Mutating a minibinder against a Thermodesulfatator Se/S carrier-like protein

The target was the putative Se/S carrier protein-like domain-containing protein from Thermodesulfatator.

Target sequence: MKVILLFPSIHYVLKAEKILKKEGVNLDLVPVPKEISSDCGMALEIKKDDLPLALKTLASKNLKPSSCQEKTPQGYQEVIL

Starting binder sequence: NDEEEFAGASPEEREEARLFVEQVIRLIREKRARGERLTDDDWDLMERAMRKARRAGARRLLRELERLYAAARAAQ

Co-folded model of the target and the binder:
Amino acid sequence: MKVILLFPSIHYVLKAEKILKKEGVNLDLVPVPKEISSDCGMALEIKKDDLPLALKTLASKNLKPSSCQEKTPQGYQEVIL
Amino acid sequence: NDEEEFAGASPEEREEARLFVEQVIRLIREKRARGERLTDDDWDLMERAMRKARRAGARRLLRELERLYAAARAAQ
């Protein structure tokens, strides 16, 4: 029921966080799971149901995630958009 | 014997907080090693990590983060 939005750098993560908070999207700032990337980094976690609104809101500000990953019982799977 | 003072958090919640704080420490240290100036967002991120460490009772990480914060402030 949760998805993780990845961005090219912490700068974009924090920018996206501000934009989405203003739109009222509930989110958490989380570490990027090791299963997804060997590099350390941060990402945004949101409810899957909020994903369409989140993407539209970010696009209105010319911002897009570099990747979107769904948390499942079997691990992380990329959401193709 | 890691009796964390904040007993209300589950073991899973405490580990998630530790990972968050460790990642913030690494990100800030790497940025400083590259000679980059910290932005207002970087300071906010460290302060958020301090709050997470406090809530999780992660005293050793909190002290490490506080030392990093102070060192970064002195350099800027």

All effects on binding below were estimated from modeled structures, and neither has been checked by experiment.

The first candidate combined L19I, F20W, Q23Y and R48K, and predicted affinity went down relative to the starting design, which remained the reference. The binder's F20 had rested on target L29, P31 and M42, its Q23 on target P31 and C40, and its R48 had formed a salt bridge with target E17. The candidate had no reliable binding pose. The larger rings may have crowded the interface, but no single mutation could be blamed.

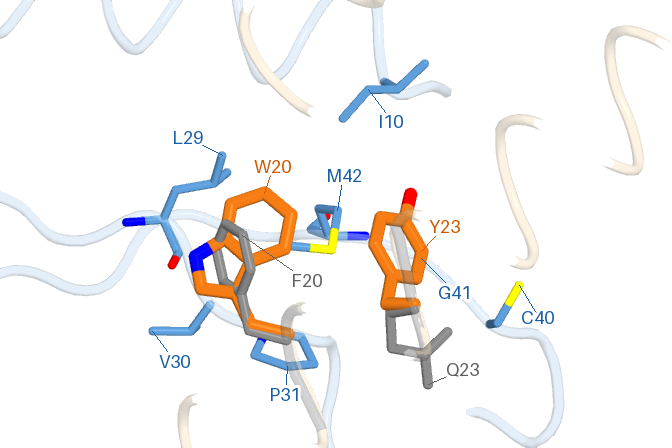
F20W and Q23Y laid onto the reference pose near target L29, P31, C40 and M42, with old side chains gray, new ones orange and target residues blue. Throughout, dashed lines are the polar contacts of just the one model drawn; only those that persist from model to model count as bonds in the text.

D41Y weakened predicted binding. On binder helix 3, the aspartate had touched target L14 and paired with target K18, whereas the tyrosine version could not be placed with confidence. Trading a small acid for a bulky neutral ring probably cost both charge pairing and fit.

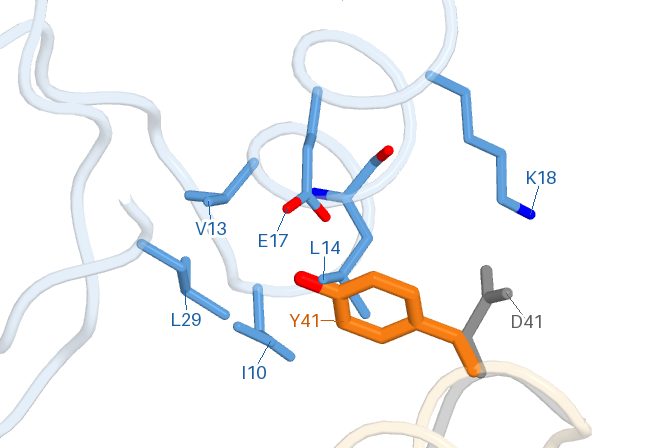
D41Y laid onto the reference pose near target L14, E17 and K18.

Given D42L, the candidate was expected to far surpass the reference in binding. The aspartate had made no lasting contact, but leucine reached target I10. On helix 2, the binder's L27 also gained contact with that isoleucine, and its Q23 met target G41. A hydrophobic side chain likely suited this patch better than a carboxylate, which is costly to strip of water. This candidate became the reference.

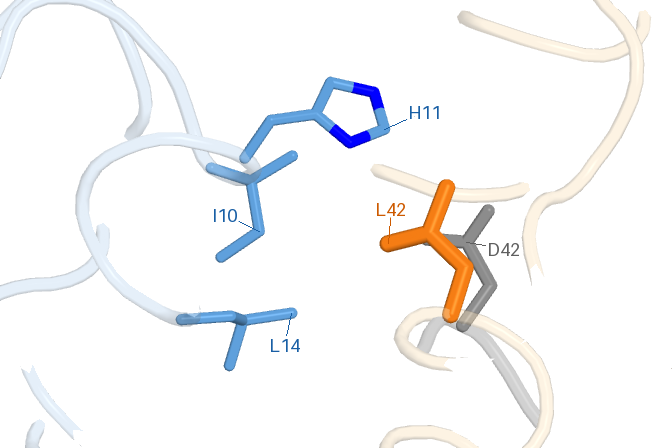
D42L with target I10, H11 and L14.

Modeled binding, given V24T, stayed about level. Valine had no steady contact, and the similarly sized threonine only grazed target M42. The binder's D41 regained its salt bridge to target K18 without an evident payoff, and the reference was unchanged.

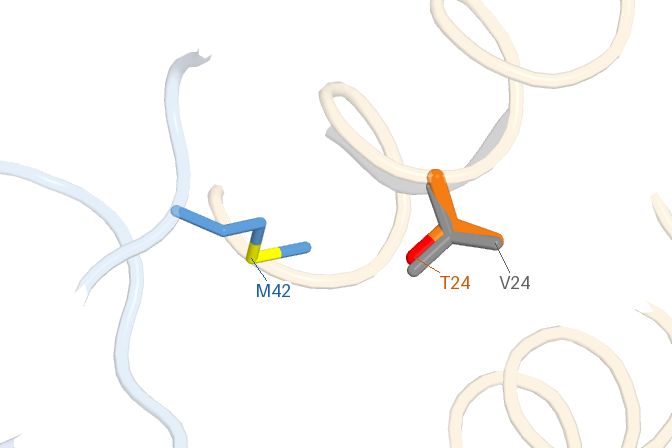
V24T with target M42.

Predicted binding under L42P was severely impaired. Proline lost the leucine's hold on target I10, and the binder's L27 let go of it too. Proline also lacks a backbone amide hydrogen, so it may have disturbed helix 3 while uncovering the hydrophobic patch.

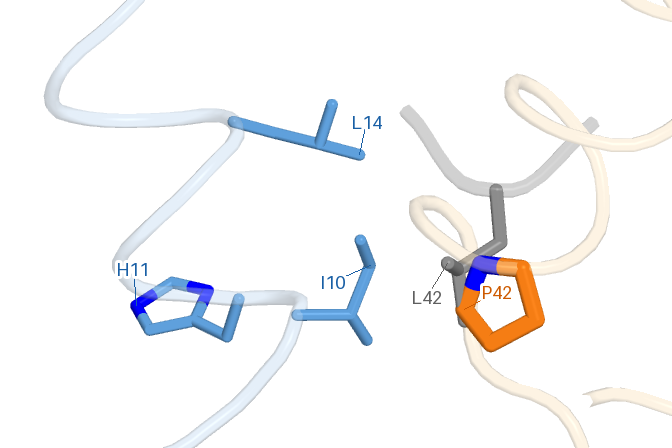
L42P with target I10, H11 and L14.

Computed binding strength for the A7E, F20M, A33R and A70V candidate seemed far lower than for the reference. Of these binder positions, only 20 touched the target. Methionine there kept target P31 and M42 but missed L29, and the binder's D41 left target L14 while pairing with K18. Losing the broad aromatic face was a plausible cause, although the other mutations could have affected the fold.

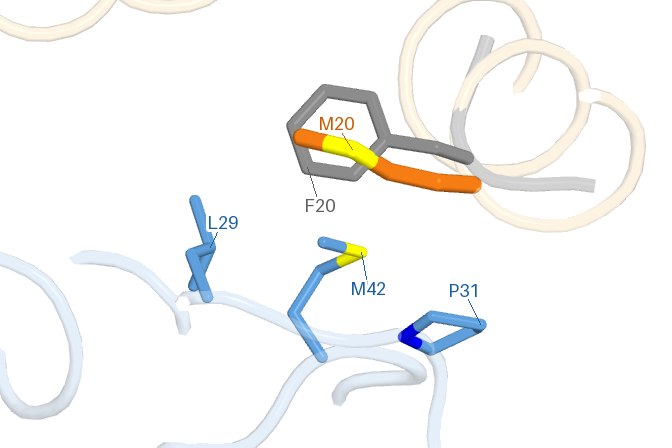
F20M with target L29, P31 and M42.

Under L19I, Q23L, L27M and D41E, predicted affinity went down. The binder adopted a different pose, with its I19 against target I10 and H11, and its L23 and M27 both against target L29 and M42. Position 41 moved from target L14 to the region around target K34, close to the like charge of target E35. The extra hydrophobic surface on helix 2 may have encouraged this less favorable arrangement.

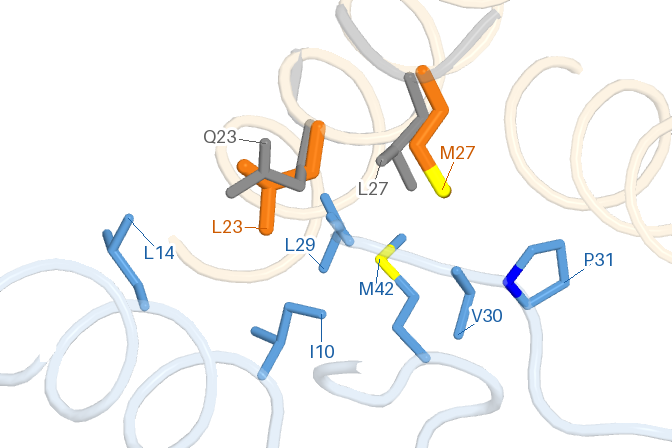
Q23L and L27M, with the old binder laid onto the new pose, near target I10, L29, P31 and M42.

V24T with A53G improved predicted binding, and both entered the reference. The binder's T24 again only brushed target M42, and its G53 made no steady contact. Elsewhere, binder E16 met target P31, binder R26 hydrogen-bonded to the backbone of target C40, and binder D41 paired with target K18. Since V24T alone had been neutral, A53G appeared to make the difference, by itself or together with threonine, perhaps by letting the helices settle differently.

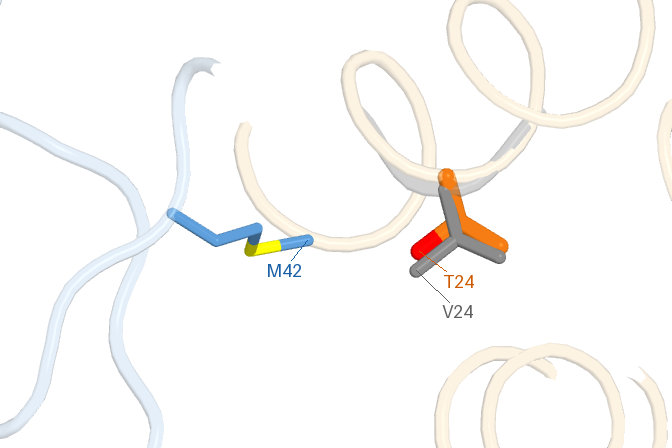
V24T with target M42.

Given Q23N, K31A, W43F and A58L, the candidate was expected to bind better than the reference, and all four were carried forward. Binder Q23 had leaned on target G41 and M42, while the shorter asparagine hydrogen-bonded to the G41 backbone, a natural partner for a small amide. K31A removed a glancing contact with target I10, and binder positions 43 and 58 stayed off the interface. The binder's E15 gained a salt bridge to target K34, its L19 met that same lysine, and its E36 hydrogen-bonded to target H11, though its R26 lost the backbone bond. The credit could not be divided among the mutations.

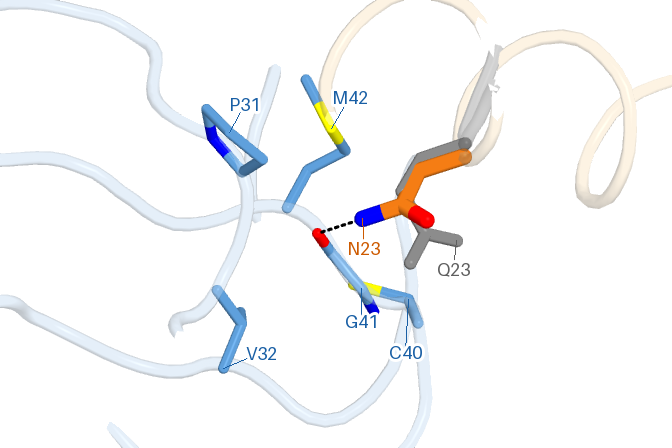
Q23N with target C40, G41 and M42.

Modeled binding, given E15R, E16D, F20I and D41E, dropped sharply. No dependable pose emerged. E15R reversed the charge facing target K34, E16D and F20I trimmed side chains lying against target P31, and D41E lengthened the partner of target K18. Any of these could have contributed.

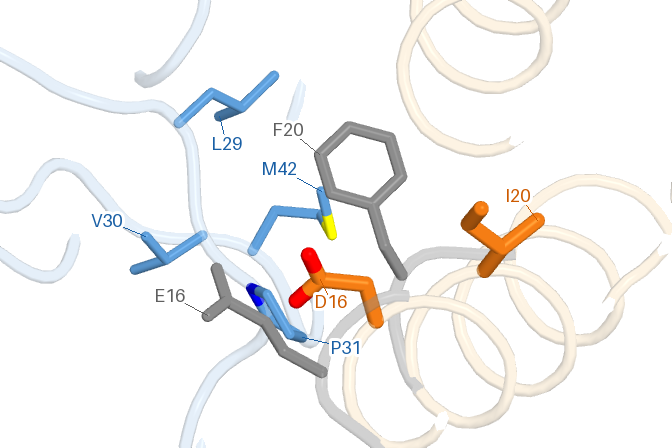
F20I and E16D laid onto the reference pose near target L29, P31 and M42.

Predicted binding under N23Q, T24V, L42D and L58A, all returns to starting residues, was greatly impaired. The pose changed, and although binder V24 now rested on target M42, position 23 lost its bond to target G41 and position 42 lost target I10 and H11. This fitted the earlier evidence for leucine at 42, without isolating it.

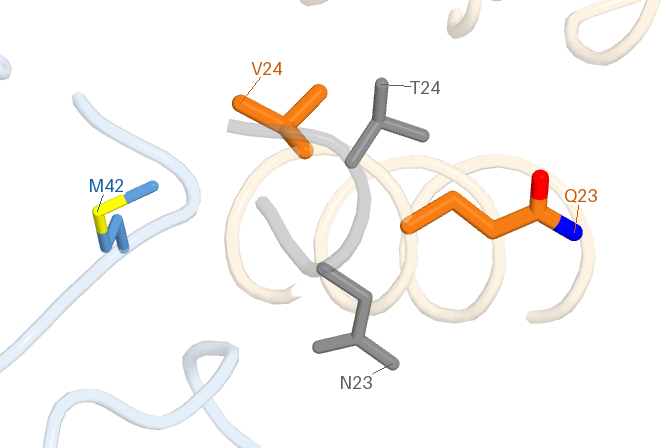
N23Q and T24V, with the old binder laid onto the new pose, near target M42.

Computed binding strength for the F20Y and R26I candidate seemed level with the reference, which stayed in place. Tyrosine covered target L29, P31 and M42 just as phenylalanine had, suggesting that the shared ring was what mattered. Isoleucine sat against target C40, which arginine had only skimmed, while the binder's E15 and L19 lost target K34. Gains and losses may have canceled.

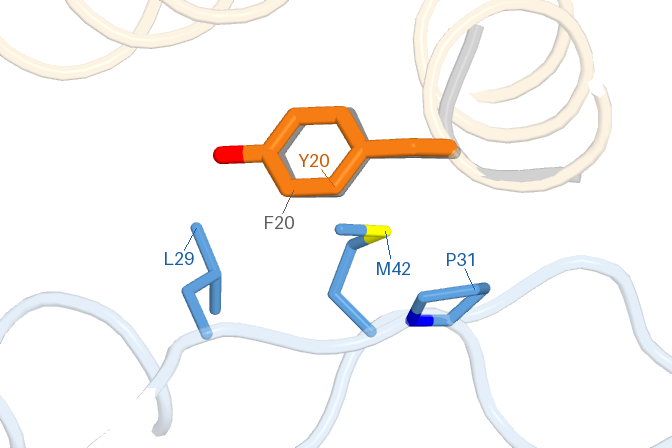
F20Y with target L29, P31 and M42.

Under N23L and L45I, predicted affinity went down steeply. The binder could not be positioned reliably. A leucine side chain cannot replace the hydrogen bond from asparagine to target G41, and beta-branched isoleucine might fit target I10 less well than binder L45 had. The two effects were not separated.

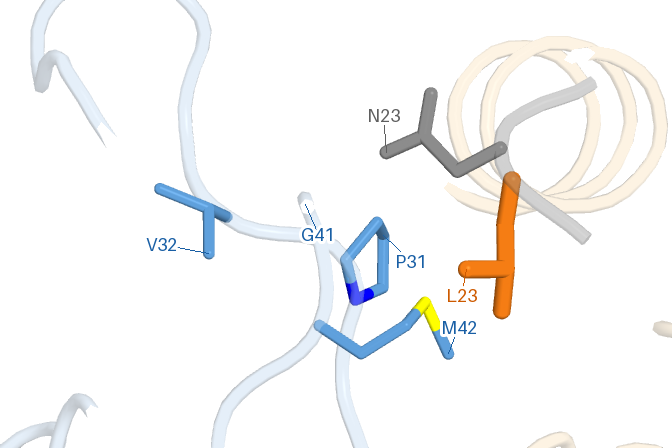
N23L laid onto the reference pose near target P31, G41 and M42.

E15P, F20V, N23K and E36Y together greatly weakened predicted binding. The original residues had supplied the salt bridge to target K34, the ring over target L29, P31 and M42, and the hydrogen bonds to target G41 and H11. The binder shifted to another pose in which none of the replacements held a steady contact, probably because so many anchors went at once.

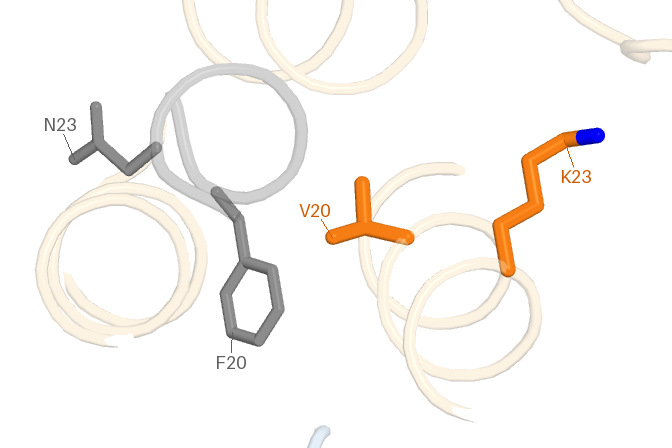
F20V and N23K, with the old binder laid onto the new pose and no target residue near enough to draw.

Given D41Y and R48V, the candidate was expected to fall far short of the reference in binding. It yielded no trustworthy pose. Binder D41 and R48 had complemented target K18 and E17, respectively, with the arginine also touching target L29. Valine removed a positive charge near target K21, but any relief was apparently outweighed by the lost pairings.

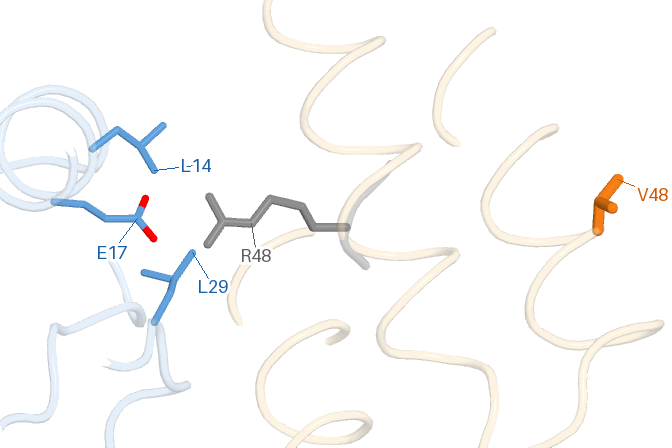
R48V laid onto the reference pose near target L14, E17 and L29.

Modeled binding, given F20M, N23Y, D41A and K52M, dropped heavily. In a different pose, binder Y23 took over target L29 and M42 and reached I10 and L14, while binder M20 moved to target I10 and C40. The binder's A41 lay by target P31, and its M52 made no steady contact. These largely nonpolar contacts seemed a poor exchange for the bonds to target G41 and K18.

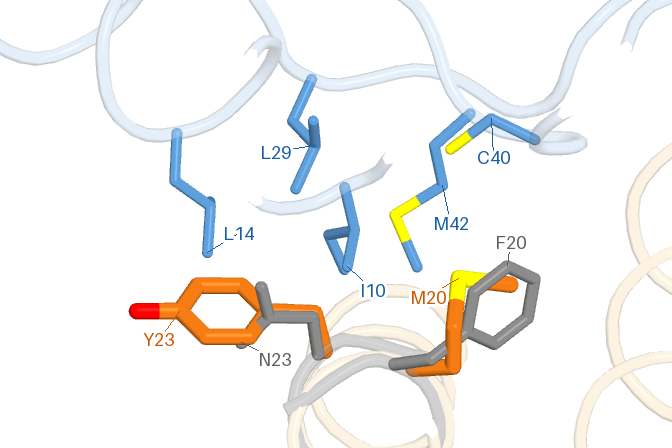
N23Y and F20M, with the old binder laid onto the new pose, near target I10, L14, L29, C40 and M42.

Predicted binding under L19E was roughly preserved, and the reference was kept. Leucine had touched target P31 and K34. Glutamate retained P31 but formed no salt bridge with the lysine, so this position appeared tolerant, and a nearby opposite charge was no guarantee of a gain.

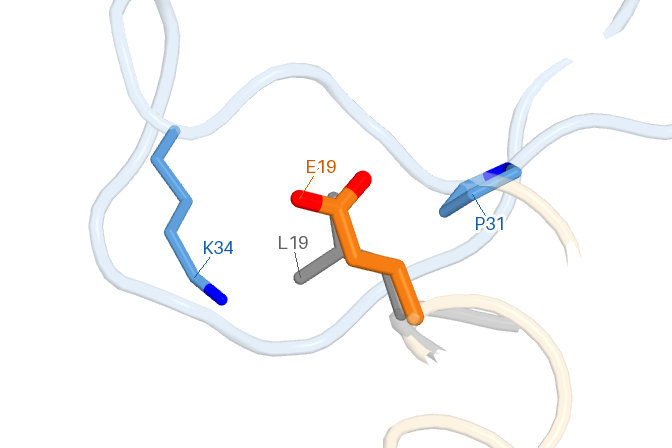
L19E with target P31 and K34.

Computed binding strength for the E16F candidate seemed far lower than for the reference. Glutamate had lain against target P31, and with phenylalanine no convincing pose was found. The ring may have crowded a spot already occupied by binder F20, but the contacts did not establish a cause.

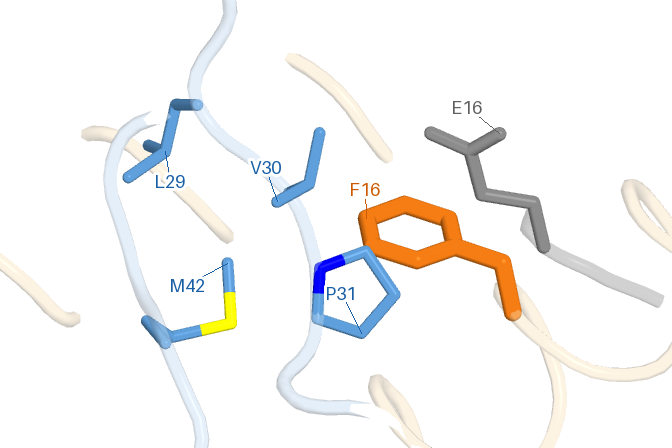
E16F laid onto the reference pose near target L29, V30, P31 and M42.

The best design overall was the ninth candidate, which carried Q23N, V24T, K31A, D42L, W43F, A53G and A58L. It was predicted to bind far better than the start, with a confidently modeled interface.

Final binder sequence: NDEEEFAGASPEEREEARLFVENTIRLIREARARGERLTDDLFDLMERAMRKGRRAGLRRLLRELERLYAAARAAQ

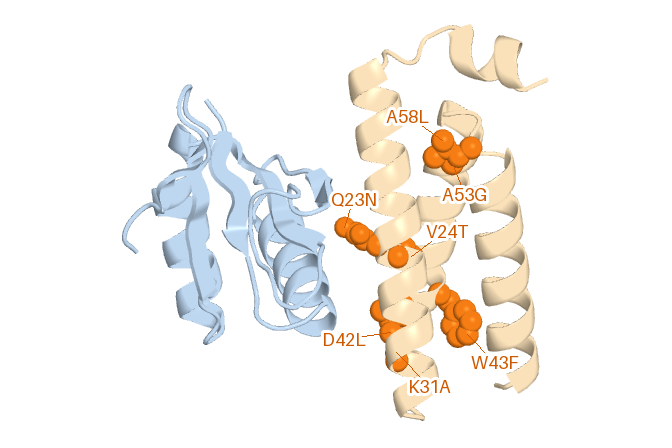
The final complex, with the target pale blue, the binder pale orange and side chains that differ from the start as orange spheres.

The predictions favored a hydrophobic center with polar anchors around it. The clearest gain came from leucine at binder position 42, against target I10 and H11, with binder L27 and L45 also gathered around I10. Position 20 did best with phenylalanine or tyrosine over target L29, P31 and M42, and the best design had asparagine at 23 bonding to the backbone of target G41. Around these, binder D41, R48 and E15 paired with target K18, E17 and K34, respectively, while binder E36 bonded to target H11 and binder E16 lay against target P31. Glycine at 53, tested alongside threonine at 24, seemed to help indirectly, and position 19 accepted either leucine or glutamate.

The predictions disfavored aspartate or proline at binder position 42, tyrosine at 41 and phenylalanine at 16. With less certainty, because the mutations came in groups, they also argued against nonaromatic residues or tryptophan at 20, large or hydrophobic residues at 23, and removing the charges at 41 and 48 together.